Engineer: The target is a TraR/DksA family transcriptional regulator from Nitratidesulfovibrio.

Target sequence: MREETIAVVRRRLKQEIRDLREALDRWRGLQGVEDASDPERMPDVEGMTYRSWKQRTETRLQVLRATLERLDDEDFGYCDDCGNEIPAARLLAVPTTTRCVHCMSAREERGAQARPMVF

Starting minibinder: QSLIALFAGKNPEKGKEIEKLYEKLPKEAREIFSTIFAPESIEKFEDIINPSEEDYKDAEEFLKHLLEINRRRQ

The two are predicted to dock like this:
Amino acid sequence: MREETIAVVRRRLKQEIRDLREALDRWRGLQGVEDASDPERMPDVEGMTYRSWKQRTETRLQVLRATLERLDDEDFGYCDDCGNEIPAARLLAVPTTTRCVHCMSAREERGAQARPMVF
Amino acid sequence: QSLIALFAGKNPEKGKEIEKLYEKLPKEAREIFSTIFAPESIEKFEDIINPSEEDYKDAEEFLKHLLEINRRRQ
Repeated sequence: MREETIAVVRRRLKQEIRDLREALDRWRGLQGVEDASDPERMPDVEGMTYRSWKQRTETRLQVLRATLERLDDEDFGYCDDCGNEIPAARLLAVPTTTRCVHCMSAREERGAQARPMVF
Repeated sequence: QSLIALFAGKNPEKGKEIEKLYEKLPKEAREIFSTIFAPESIEKFEDIINPSEEDYKDAEEFLKHLLEINRRRQ
């Protein structure tokens, strides 16, 4: 895997984490909540029913951190199915992907053929 | 590119409603929404982003909340 690609992915992951943390801080400020004991926790807000997005945002942060840790693994950037190197453009667009486009397409084709017709 | 454009492309009727709410927000609030409701937060099926009915509802609820906060501060 090219060091240049890994460096760009690392920079993007760190920037996305910072952007999410800043957005959560700004949103807390709008709510009048100044508790920063966990800057990556989306605050509970009275009268809001967006609990699913709270969970998604916190999960997104977890996935970003996990991917950041995986960057140093020797097998990062290789397809789990075929073992080929995943193109840099795909890694930059979808840093969390574990499969090349070919293997993803093959899974999509199999899924479409086996998909139940009546549900 | 943006989640608003994705919503409009996948469901034009609901996407238009969300876009109208989004455009009423001041710049700071739009940035908060765009960062939190990014395409990466939507369920993917084999790298295809496919918003659910719940995603549209949650986006609308969050936008309405931001609009209400903004009105109270004016």

Analyst: All structures and binding changes here are computed predictions, not measurements.

Engineer: Is the I32Y variant worse at binding than our baseline, the starting design?

Analyst: Yes, it's predicted to be far worse. Binder Ile32, on helix 3, rests against the target's Arg26, Trp27 and Leu30. Tyrosine yields no reliable pose, perhaps because its ring is too bulky there.

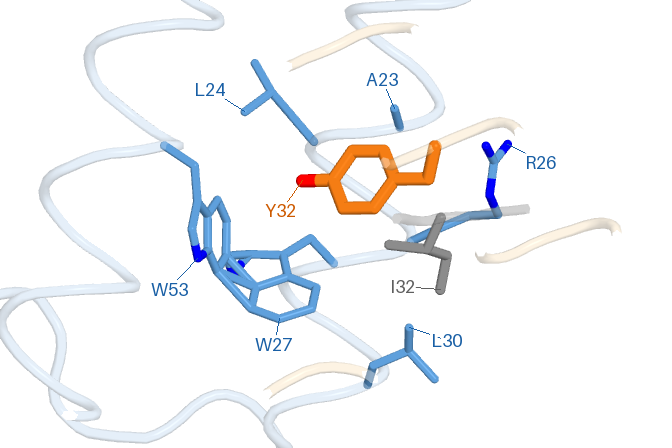
I32Y near target Arg26, Trp27 and Leu30, with the old side chain gray, the new orange and target residues blue. Here and below, any dashes link polar atoms that lie close in one sampled model; the description keeps to bonds found in a majority of the models.

Engineer: Briefly, how do I42E, D47E, F62V and R73Y together change binding?

Analyst: They sharply erode predicted binding. In the baseline, Ile42 meets target Trp53, Asp47 grazes target Val94 and Met104, and helix 4's Phe62 and Arg73 cover target Trp27, Tyr50 and Leu30. Lost hydrophobic packing is plausible, but the variant's placement is uncertain and no mutation is isolated.

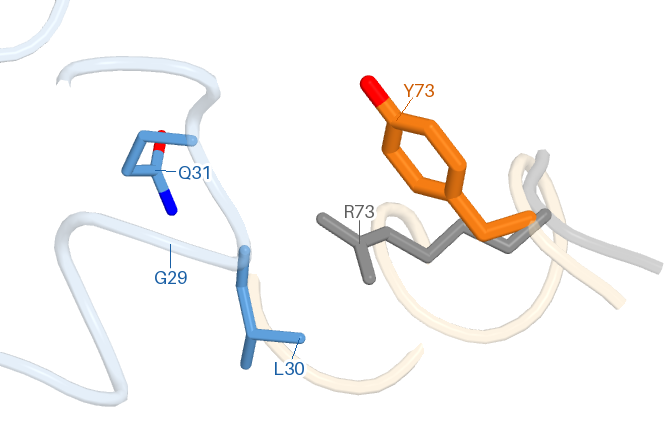
R73Y near target Gly29, Leu30 and Gln31.

Engineer: Before I order E40D, does it hurt binding?

Analyst: No, it's essentially neutral in the prediction, so the baseline stays. Either acid at this helix 3 position sits near the target's negative Glu16. Packing against target Arg60 becomes a backbone hydrogen bond, and the pose shifts, taking binder Ser41 and Ile42 off target Trp53.

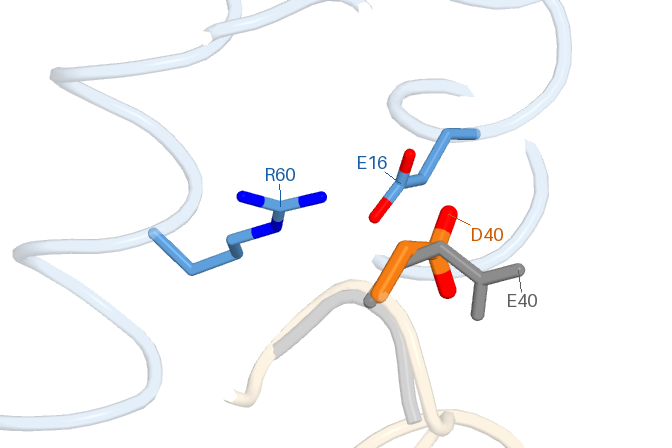
E40D near target Glu16 and Arg60, with the old binder overlaid on the new pose.

Engineer: Summarise the binding consequence of R73I.

Analyst: Reduced binding is predicted. Binder Arg73, near the end of helix 4, leans on target Leu30. Isoleucine gives no dependable pose despite being hydrophobic, so arginine's reach or charge may matter.

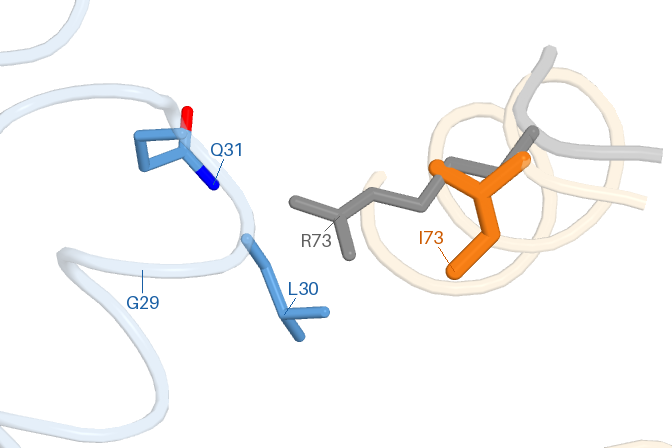
R73I near target Gly29, Leu30 and Gln31.

Engineer: Do E28D, E31T, S41R and H65R strengthen or weaken the complex?

Analyst: They greatly weaken the modelled complex, leaving its geometry unresolved. Binder Glu28 originally brushes target Arg26, with which binder Glu31 forms a salt bridge. Binder Ser41 meets target Trp53, and binder His65 contacts target Trp27, Gln31 and Met48. Threonine cannot keep that bridge and the arginines may crowd the interface, but their effects are inseparable.

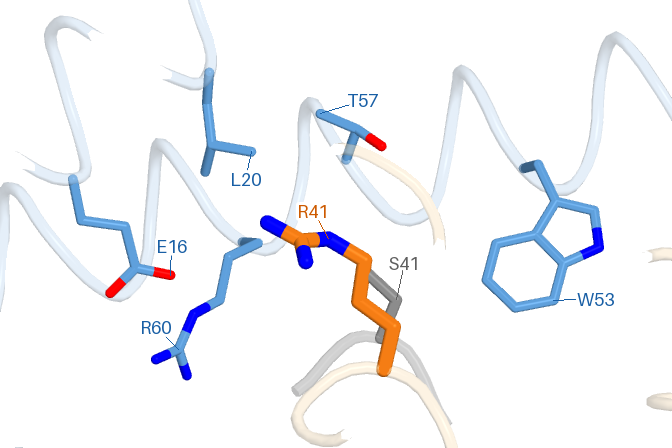
S41R near target Trp53, Thr57 and Arg60.

Engineer: Does E46Y make the binder stick better?

Analyst: Yes, predicted binding improves, and this becomes the baseline. On helix 3, Glu46 lies against target Arg107, whereas Tyr46 settles on target Ala93 and Val94, a nonpolar patch that probably suits its ring. The pose shifts too: binder Ile36 gains target Trp27, and binder Glu43 forms a salt bridge with target Arg60, though it replaces binder Glu40 beside the like-charged target Glu16.

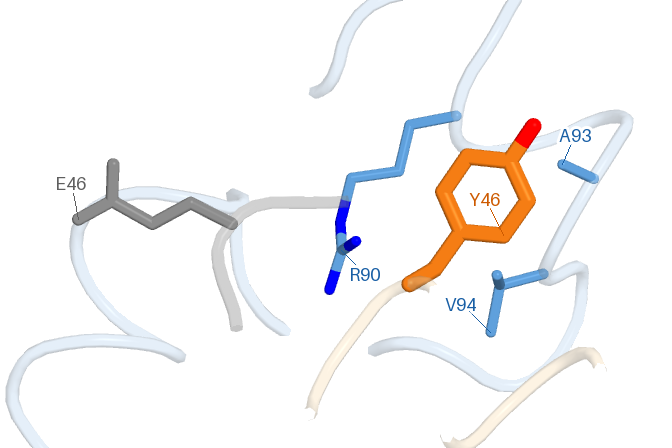
E46Y near target Arg90, Ala93 and Val94, with the old binder overlaid on the new pose.

Engineer: Is I36K worse at binding than this baseline?

Analyst: Yes, far worse by prediction. Binder Ile36, on helix 3, nestles against target Ala23 and Trp27. No convincing pose emerges with lysine, probably because burying a charge there is costly.

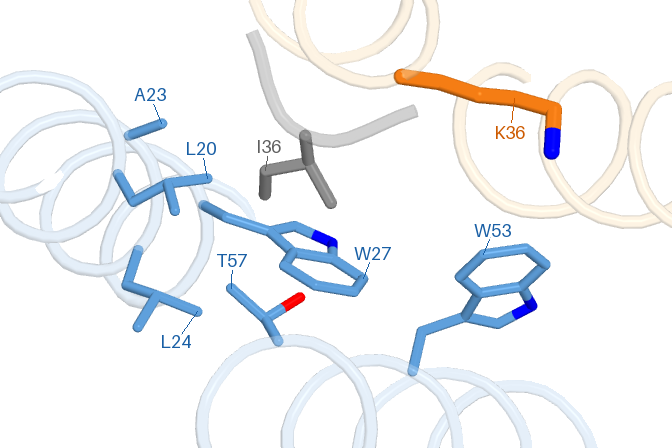
I36K near target Ala23, Leu24 and Trp27.

Engineer: How do D47V and R72Q change binding?

Analyst: They severely erode computed binding. The baseline has salt bridges from Asp47 on helix 3 to target Arg90, and from Arg72 on helix 4 to target Asp44. Neutral replacements can form neither, which may explain why the variant has no clear placement.

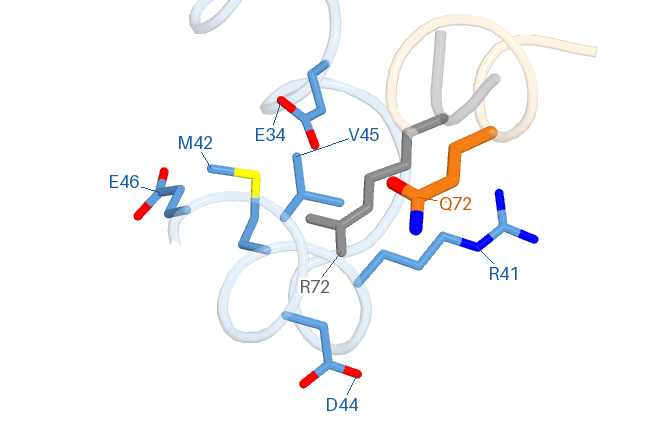
R72Q near target Asp44 and Glu46.

Engineer: Would ordering E40D with R72H cost me binding?

Analyst: Yes, binding is expected to suffer. Binder Glu40 loses its salt bridge to target Arg56, and binder Arg72 its bridge to target Asp44. Neither replacement holds a lasting contact, perhaps because both are shorter and histidine is mostly uncharged.

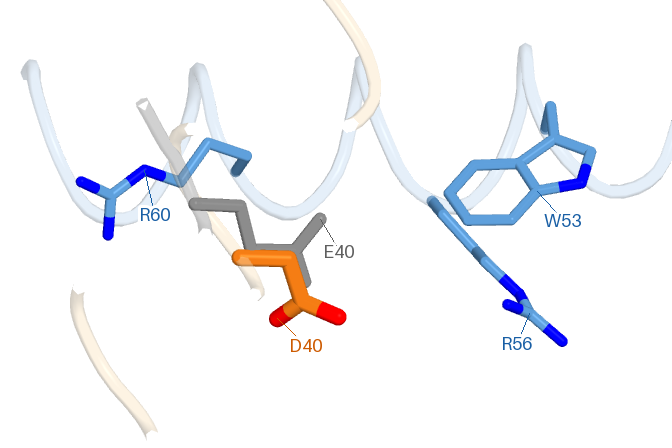
E40D near target Trp53, Arg56 and Arg60.

Engineer: Sum up the trial of I32A with H65R.

Analyst: Greatly reduced predicted binding, without a trustworthy pose. Alanine removes most of the side chain facing target Arg26, Trp27 and Leu30. Arginine may fit poorly where binder His65 hydrogen-bonds to target Trp27 and Glu46 and touches target Thr49 and Tyr50. Either mutation could be responsible.

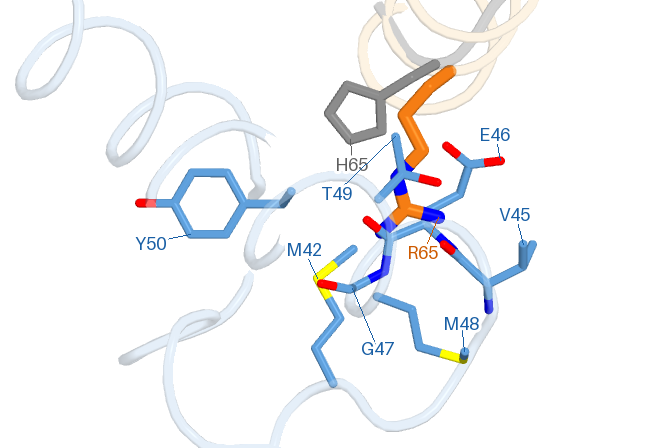
H65R near target Glu46, Thr49 and Tyr50.

Engineer: Does R72M strengthen or weaken the complex?

Analyst: It weakens the predicted complex. Binder Arg72 pairs with target Asp44 and lies along target Glu46, while methionine finds no stable partner. Since methionine is also long, this acidic patch probably favors the positive charge.

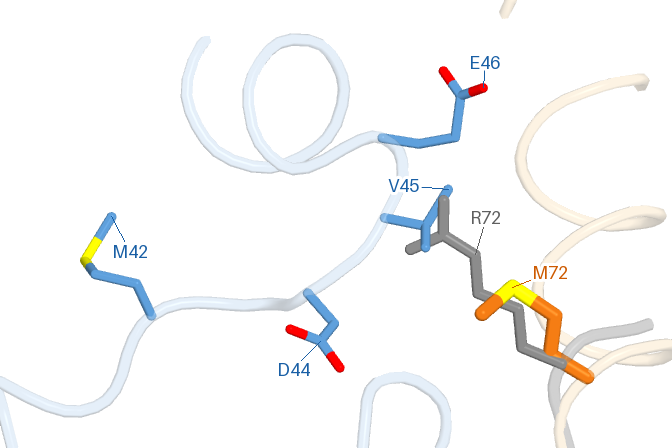
R72M near target Asp44 and Glu46.

Engineer: Do I36E, D47G, I69V and R73D make the binder stick better?

Analyst: No, modelled binding is much worse and the pose is undetermined. The mutations put acids where the binder meets target Ala23, Trp27 and Leu30, remove the bridge to target Arg90, and shorten helix 4's Ile69 beside target Leu30 and Gln31. Any of these could contribute.

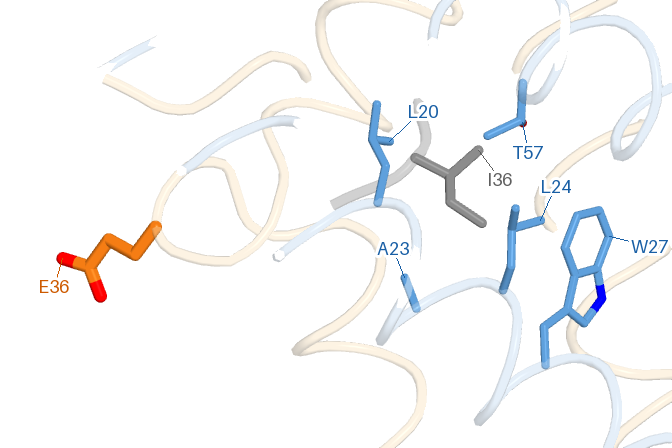
I36E near target Ala23, Leu24 and Trp27.

Engineer: Is the variant with E40W and H65S worse than the baseline?

Analyst: No, it's predicted to bind better, and both mutations carry forward. Binder Trp40 gives up the bridge to target Arg56 and only skims target Trp53. Binder Ser65 keeps contact with target Glu46 and Thr49 but leaves target Trp27, which binder Leu66 now reaches. Binder Ile36 and Pro39 gain target Leu24 and Arg60, respectively. The smaller serine may let the helices seat more closely, though neither mutation is tested alone.

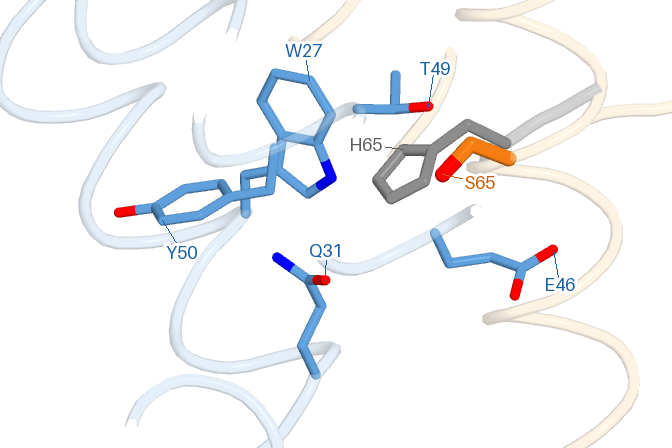
H65S near target Trp27, Glu46 and Thr49.

Engineer: What do E28Y, T35F, E43Y and R72N do to binding?

Analyst: They erode it heavily in the prediction, and no credible pose remains. Rings replace helix 3 residues facing the target's Arg26, its Asp19, Leu20 and Ala23 patch, and its Val94. Asparagine also forfeits salt bridges to target Asp44 and Glu46. Crowding and lost charge are both possible causes.

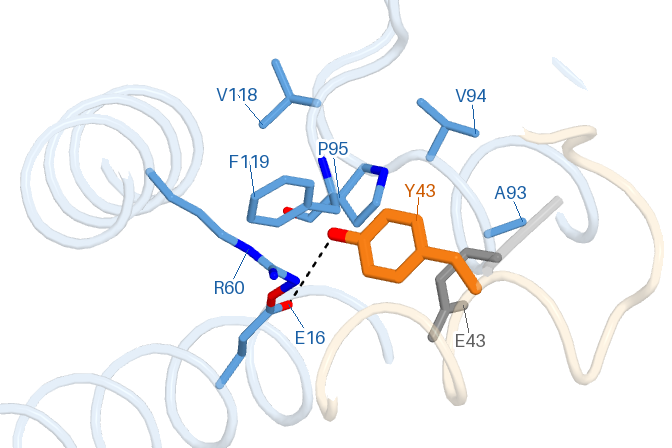
E43Y near target Glu16, Arg60 and Val94.

Engineer: Before P39E, F62I, S65H and R73V go on the order sheet, do they hurt binding?

Analyst: Yes, predicted binding suffers badly. The baseline sets Pro39 against target Arg60, Phe62 against target Trp27 and Trp53, and Arg73 against target Leu30. Disturbing these while restoring bulk at binder position 65 may spoil the fit, but the new pose is too uncertain to tell.

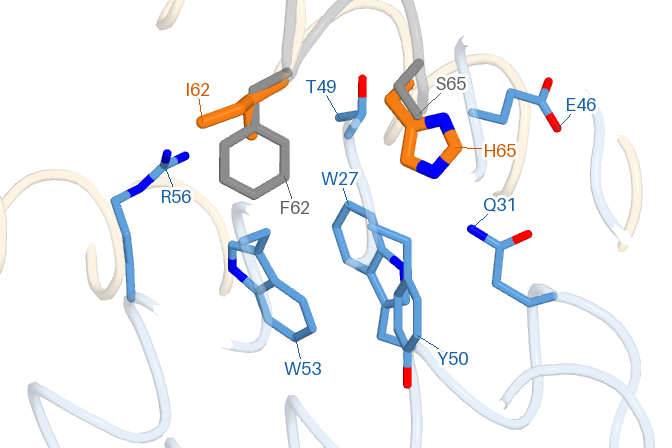
S65H and F62I near target Trp27, Thr49 and Trp53.

Engineer: What is the consequence of F37A, W40E, S41I and I48G?

Analyst: Enhanced predicted binding, making this the baseline. On helix 3, Glu40 regains its salt bridge to target Arg56, Ala37 still touches target Trp53, and position 41 remains without a persistent partner. In the binder's loop, Gly48 drops the contact with target Val101. The restored bridge is an appealing explanation, but this trial doesn't isolate it.

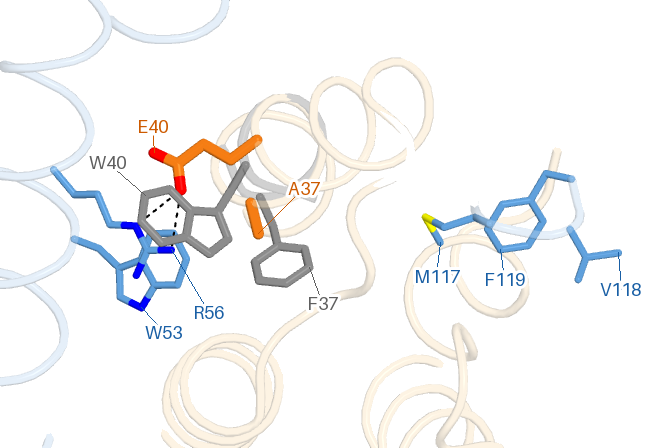
W40E and F37A near target Trp53 and Arg56.

Engineer: Do K44F and F45V strengthen or weaken the complex?

Analyst: They weaken the computed complex. Neither helix 3 position consistently touches the target before or after, so their own contacts don't explain it. The effect may be indirect: binder Ala37 loses target Trp53, and binder Glu43 loses target Val94 and its hydrogen bond to target Thr96.

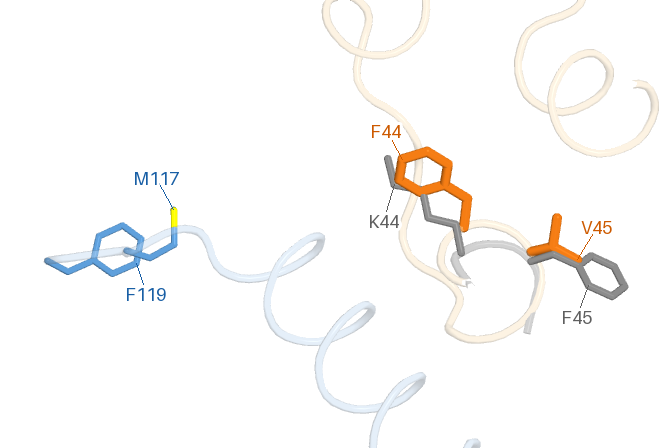
K44F and F45V near target Met117 and Phe119.

Engineer: In your view, do E28L and G48L make the binder stick better?

Analyst: No, expected binding is far worse, with no well-defined pose. Binder Glu28 rests on target Arg26, while binder Gly48 has no regular partner. Losing an acid near that arginine, or restricting the loop, could be the cause.

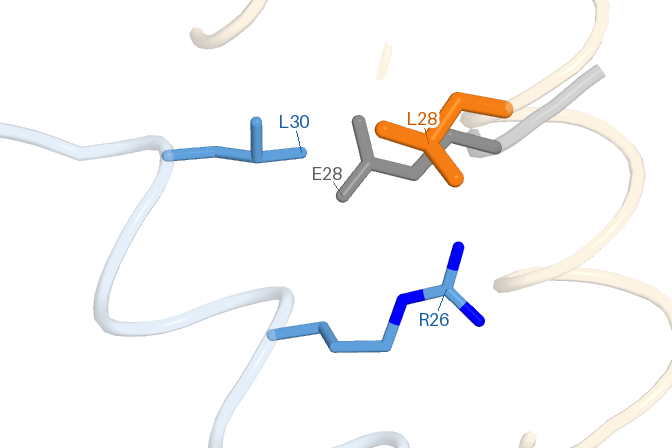
E28L near target Arg26 and Leu30.

Engineer: Which design is best overall?

Analyst: The one carrying F37A, S41I, E46Y, I48G and H65S, with Glu40 restored. It's predicted to bind far better than the start, and its interface is modelled with confidence.

Final sequence: QSLIALFAGKNPEKGKEIEKLYEKLPKEAREIFSTIAAPEIIEKFYDGINPSEEDYKDAEEFLKSLLEINRRRQ

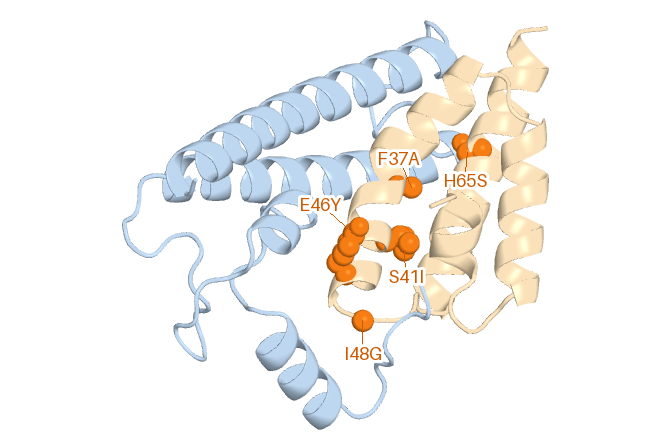
The final complex, with the target pale blue, the binder pale orange and side chains that differ from the start as orange spheres.

Engineer: What does this target want from a binder?

Analyst: The predictions favor a hydrophobic center, with binder Ile32, Ile36, Phe62 and Leu66 around target Trp27, and binder Tyr46 on target Ala93 and Val94. Around it they favor complementary charges: binder Glu31, Glu40, Glu43 and Asp47 facing target Arg26, Arg56, Arg60 and Arg90, respectively, and binder Arg72 facing target Asp44 and Glu46. Small residues suit binder positions 37, 48 and 65, though that evidence comes only from combined mutations.

The clearest things to avoid in the binder are tyrosine at 32, charge at 36, loss of the positive charge at 72, and trading Arg73 for a shorter, branched side chain.